Stepwise editing of a minibinder against conopressin-conophysin

The target was conopressin-conophysin from Conus bayani.

Target sequence: DVDDGLGVRPCMFCSFGQCVGPHICCGAGGCEIGTLEASTCHEENENPIPCHVFGDRCLLKHPGNVHGNCVSPGVCCTDDTCSMHVGCL

Starting binder sequence: QLSRNLRRRGFFVEEVKEFEEEVYQEIKKGSYSPSELISLLKLLKRIVEYLGKEYPEDIRKMGMTPEEYVSENSKRIDELIELARRKQ

All structures and effects on binding described here came from computation, and none was measured.

Step 1 combined R9Y and R46D. Binder loop residue R9 lay against target V20 and C82 and hydrogen-bonded to the backbone of C51 and T78, while binder R46, in helix 3, grazed target C31 and I33. With both edits in place, the binder was predicted to match the starting design, which was retained. Y9 found no lasting partner and D46 only brushed target I33. The pose shifted, and new contacts from binder R4, N5 and L6 may have offset the losses.

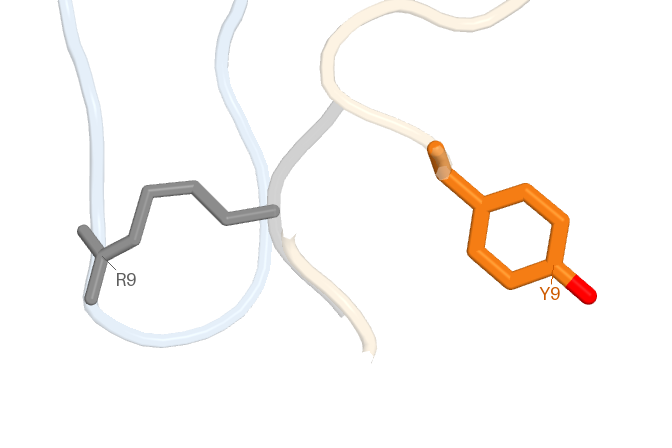
R9Y is shown with the old binder overlaid on the new pose, the old side chain gray and the new one orange; target residues, blue in the close-ups, are too distant to appear here. Throughout, dashed lines are the polar contacts of just the one model drawn; the text follows the consensus of the predictions, so the two can differ.

Step 2 paired R8T with R46W. Binder loop residue R8 formed a salt bridge with target E44, and binder R46 sat at the margin by target C31 and I33. Checked in silico, the pair looked like a downgrade. W46 rested on target I33, but T8 only skimmed target I24. The binder moved, losing the backbone hydrogen bond between its G10 and target C82. That loss may have mattered, though neither edit could be singled out.

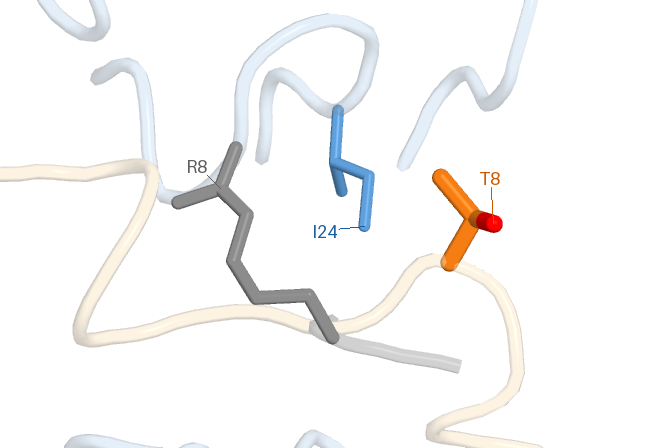
R8T is shown near target I24, with the old binder overlaid on the new pose.

Step 3 made F19E in binder helix 2, where the phenylalanine covered target M84 and V86. The edit was expected to leave affinity intact and was not adopted. E19 lay against target S83 and M84, hydrogen-bonding to S83 and to the M84 backbone. These polar interactions apparently made up for the loss of the hydrophobic ring.

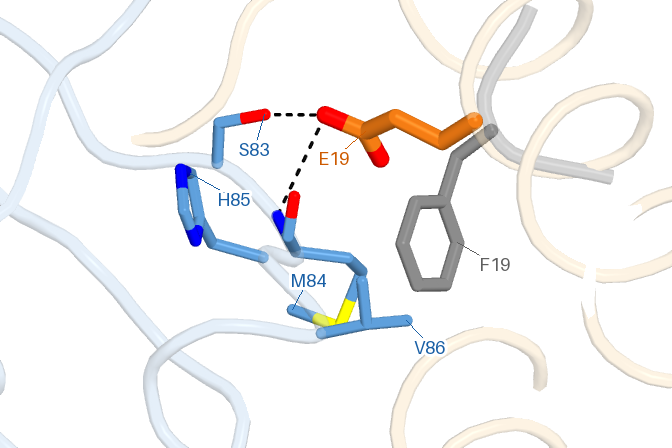
F19E is shown with target S83, M84, H85 and V86.

Step 4 introduced R8Y and L44V, replacing the binder arginine paired with target E44 and a helix 3 leucine touching target M84. With these edits, the modelled binder performed about as well as the starting design, which stayed. Y8 nestled among target C11, C19 to G21, E44, N45 and C51, making backbone hydrogen bonds. V44 still reached target M84, but binder L40 and L43 no longer did, so gains and losses may have cancelled.

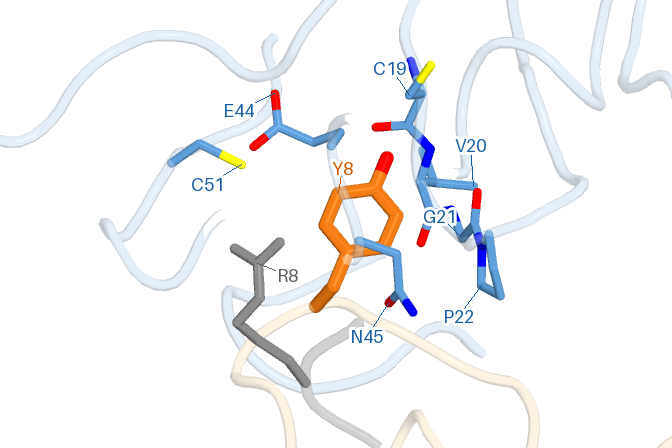
R8Y is shown with target C19 to P22, E44, N45 and C51.

Step 5 tested Y32F at a binder loop position resting on target V86 and L89. In silico it looked like a wash, and it was set aside. F32 kept the same partners, suggesting that the tyrosine hydroxyl contributed little in this design.

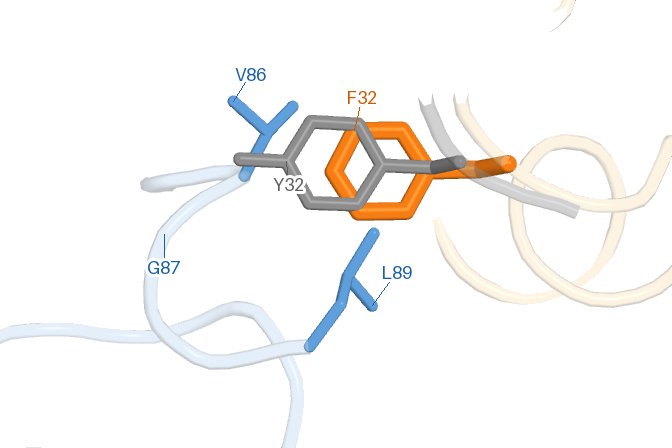
Y32F is shown with target V86, G87 and L89.

Step 6 made R8W, again replacing the binder's salt-bridge partner for target E44. The edit was expected to lower affinity, though with some doubt. W8 settled on target I24, V75 and C82, a patch that binder F11 occupied in the starting design. The pose shifted and, as in step 2, binder G10 lost its backbone bond to target C82. The large indole may have drawn the loop out of alignment.

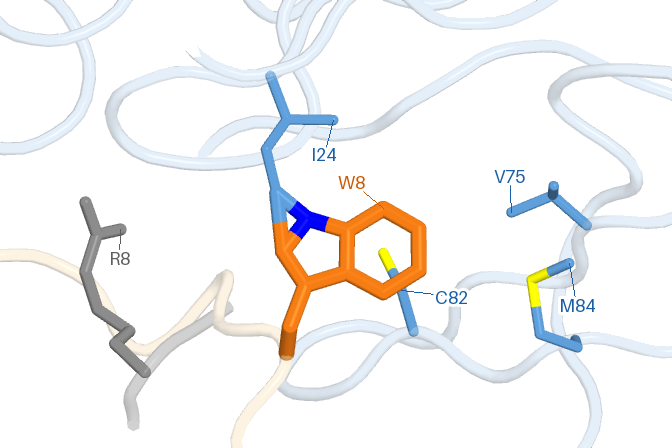
R8W is shown with target I24, V75, C82 and M84, with the old binder overlaid on the new pose.

Step 7 combined F12R with F19E. Binder loop residue F12 touched target T81, and binder F19 covered target M84 and V86. With both in place, the binder was predicted to outperform the starting design and became the best design so far. R12 stayed against target T81, E19 hydrogen-bonded to the target M84 backbone, and binder R9 gained contact with target D80. Since F19E alone had been neutral, F12R seemed to help, at least alongside it, perhaps because a positive charge suited the target loop bearing D79 and D80.

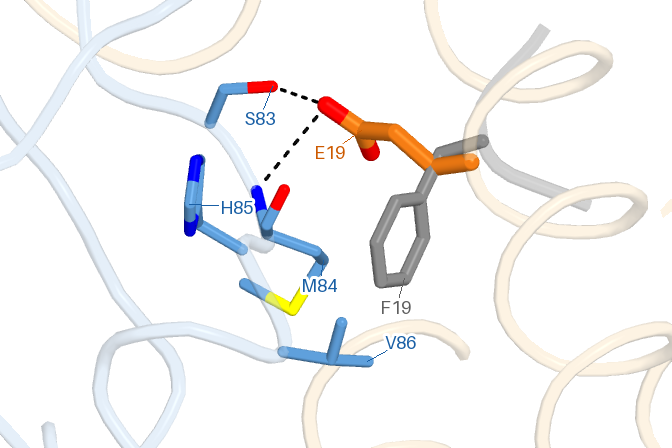
F19E is shown beside target S83, M84, H85 and V86.

Step 8 made F11S in the binder loop, where the ring sat among target I24, V75, C82, S83 and M84. Checked computationally, it looked like a large downgrade. The binder could no longer be placed reliably on the target. A small polar serine presumably could not fill this largely hydrophobic site.

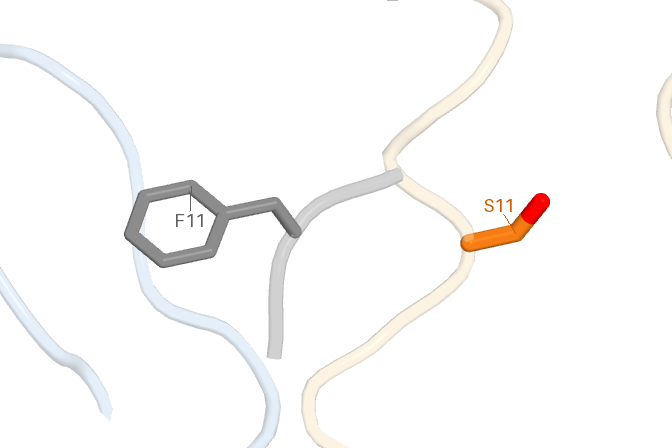
F11S is shown with the old binder overlaid on the new pose and no target residue near enough to draw.

Step 9 introduced L44M in binder helix 3, where the leucine met target M84. The edit was expected to raise affinity greatly and was carried forward. M44 kept the same partner, while binder L40 gained contact with target V86 and L89, and binder Y50 with target P22. Binder I47 lost touch with target M84. The longer, more flexible methionine may have let the helix seat better, although the contacts did not fully explain so large a gain.

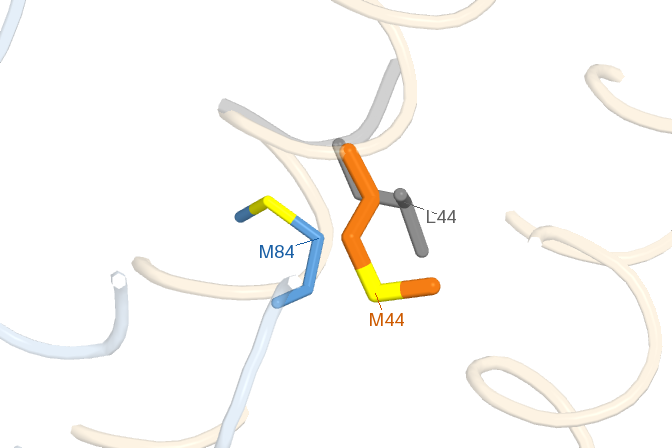
L44M is shown with target M84.

Step 10 paired Y32L with Y50V. Binder Y32 lay on target V86 and L89, and binder Y50, in helix 3, on target P22, I24 and I33; they also hydrogen-bonded to the backbones of V86 and P22, respectively. So edited, the binder was predicted to match the best design so far, and the pair was dropped. L32 retained target V86, and V50 retained target P22 and I24. The hydrogen bonds seemed dispensable, though a new salt bridge from binder R7 to target D80 may have compensated.

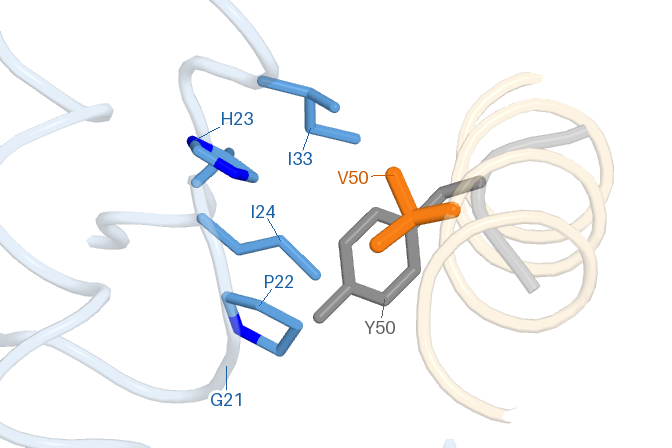
Y50V is shown with target G21 to I24 and I33.

Step 11 made L43V in binder helix 3, where the leucine spanned target C31 and M84. In silico, this looked like a severe downgrade. V43 touched target M84 but no longer C31, the pose shifted, and binder L40 came away from target V86. The shorter, beta-branched valine probably lacked the necessary reach, and it is also less suited to a helix.

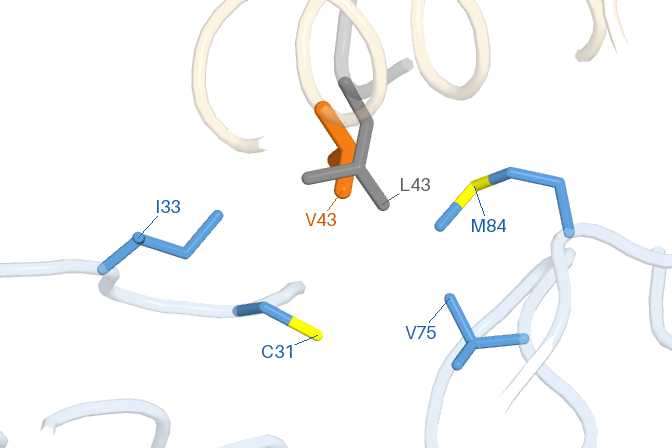
L43V is shown with target C31, I33, V75 and M84.

Step 12 combined R12H and E15Q. Binder R12 touched target T81, and binder E15, in helix 2, hydrogen-bonded to target S83. The edits were expected to leave affinity about the same and were not kept. H12 and Q15 bonded to the target backbone at D80 and C82, respectively, and binder R7 formed a salt bridge with target D80. One set of polar contacts appeared to substitute for another.

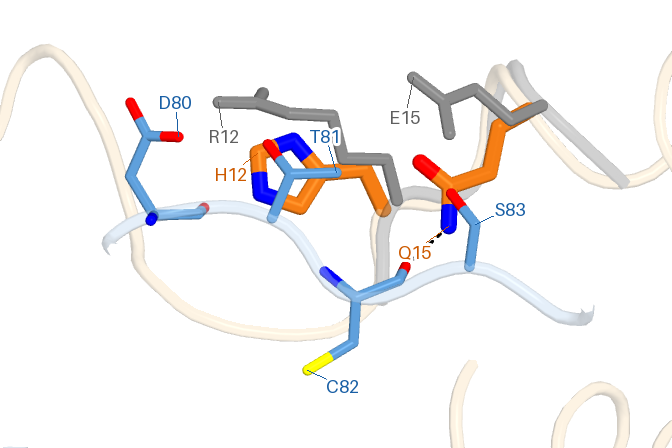
R12H and E15Q are shown with target D80 to S83.

Step 13 introduced E19M and Y32R. Binder E19 lay against target S83 and M84 and bonded to the M84 backbone, while binder Y32 covered target V86 and L89. With these edits, the modelled binder underperformed the best design so far. M19 kept the packing but lost the hydrogen bond, and R32 held target V86 but not L89. Binder L40 and L43 also lost hydrophobic contacts. Either the missing bond or a charge beside a nonpolar patch could have been responsible.

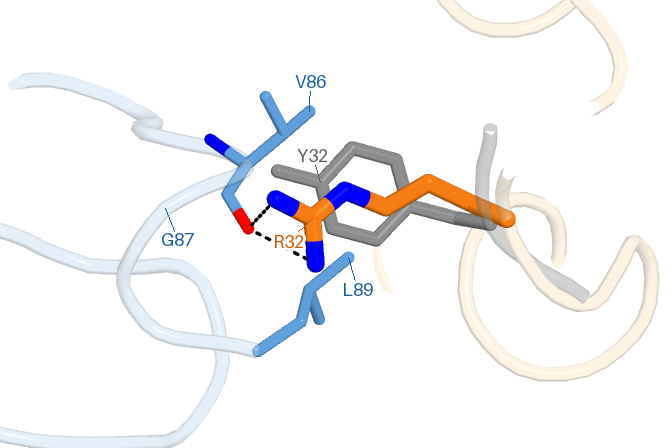
Y32R is shown with target V86, G87 and L89.

Step 14 tested F11G at the binder position surrounded by target I24, V75 and C82 to M84. The computed result was a large downgrade, and no trustworthy bound arrangement emerged. Glycine removed the side chain and probably loosened the loop. Together with F11S, this pointed to the phenyl ring as an anchor.

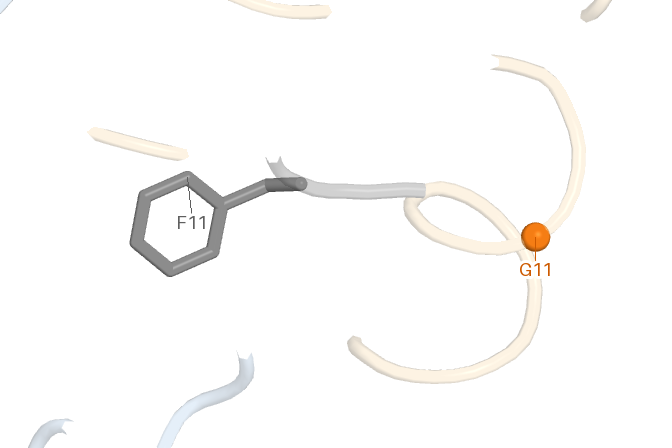
F11G is shown with the old binder overlaid on the new pose and no target residue within drawing range.

Step 15 made Y50F, removing the binder hydroxyl bonded to the target P22 backbone from a ring lying on P22, I24 and I33. Affinity was expected to remain intact, and the tyrosine was retained. F50 packed against the same residues, supporting the inference from step 10 that this hydrogen bond was not essential.

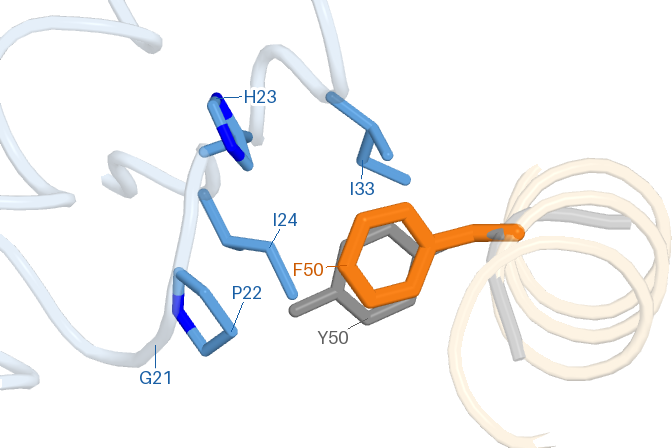
Y50F is shown with target G21 to I24 and I33.

Step 16 introduced R7V at a binder loop position that leaned on target P48. With valine in place, the binder probably underperformed the best design so far in the prediction. V7 only grazed target D80 and T81, while binder R4 took up contacts with target N45, E46 and P48. A long, positive side chain may have better suited this acidic neighbourhood, but the contacts gave no clear explanation.

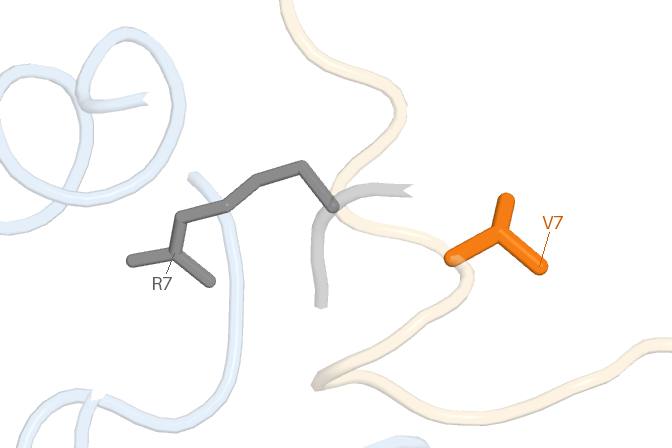
R7V is shown with the old binder overlaid on the new pose and no target residue close enough to include.

Step 17 paired R8H with V23P. Binder R8 now only brushed target N45, D80 and T81, and binder V23, in helix 2, lightly touched target V86. Checked in silico, the pair looked like a major downgrade, and the binder's placement became unreliable. Proline lacks the backbone amide hydrogen that a helix needs, so disruption of helix 2 was a plausible cause, although the edits were not tested separately.

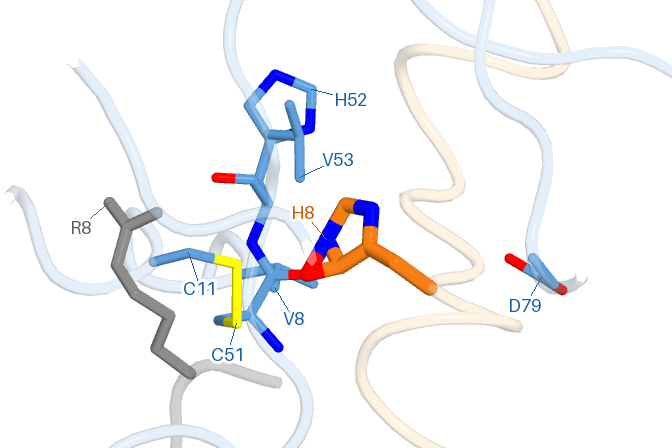
R8H is shown with target V8, C11, C51 to V53 and D79, with the old binder overlaid on the new pose.

Step 18 combined R8N and Y50W. Binder R8 skirted target N45, D80 and T81, while binder Y50 engaged target P22, I24 and I33. The edits were expected to leave affinity essentially unchanged and were not adopted. N8 rested on target N45, and W50 moved onto target H23, I33 and G34. This surface seemed able to accommodate hydrophobic side chains of quite different sizes.

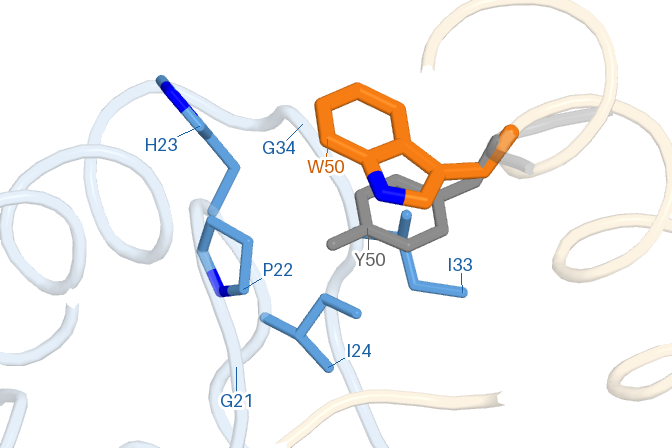
Y50W is shown with target G21 to I24, I33 and G34.

Step 19 made E15T and Q25E in binder helix 2. E15 hydrogen-bonded to target S83, whereas Q25 had no persistent partner on the target. With both edits, the binder was predicted to slightly outperform the best design so far, and both were kept. T15 only skimmed target S83 and E25 stayed off the interface, but binder R12 gained hydrogen bonds to target T81 and the D80 backbone. These may have accounted for the small gain, which could not be assigned to either edit.

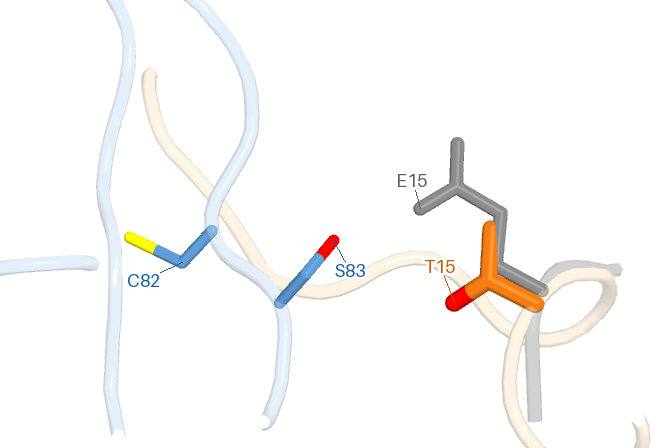
E15T is shown with target C82 and S83.

The best design overall carried F12R, E15T, F19E, Q25E and L44M. It was predicted to bind far better than the starting design, and its interface was modelled with confidence.

Final binder sequence: QLSRNLRRRGFRVETVKEEEEEVYEEIKKGSYSPSELISLLKLMKRIVEYLGKEYPEDIRKMGMTPEEYVSENSKRIDELIELARRKQ

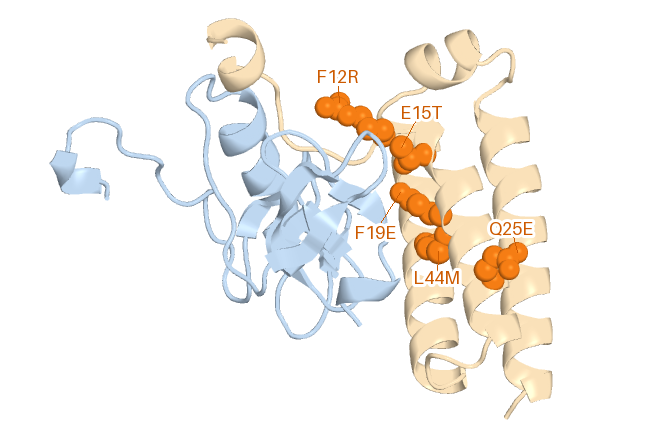
The whole final complex is shown with the target pale blue, the binder pale orange and the side chains that differ from the start as orange spheres.

Taken together, the predictions favored a binder that surrounded target M84 and its neighbours with hydrophobic side chains: phenylalanine at binder position 11, leucine at 43 to reach target C31, and methionine at 44, supported by binder L40. Binder positions 32 and 50 flanked this core and tolerated several aromatic or aliphatic residues. Along target D80 to M84, the favored design made hydrogen bonds through its G10 backbone, an arginine at 12 and a glutamate at 19, while position 15 accepted different polar side chains.

The predictions weighed most clearly against small residues at binder position 11 and valine at 43. With less certainty, they argued against valine at 7, tryptophan at 8 and changes that pulled binder G10 off target C82. Proline in helix 2, and methionine at 19 with arginine at 32, also appeared best avoided, though that evidence came only from paired edits.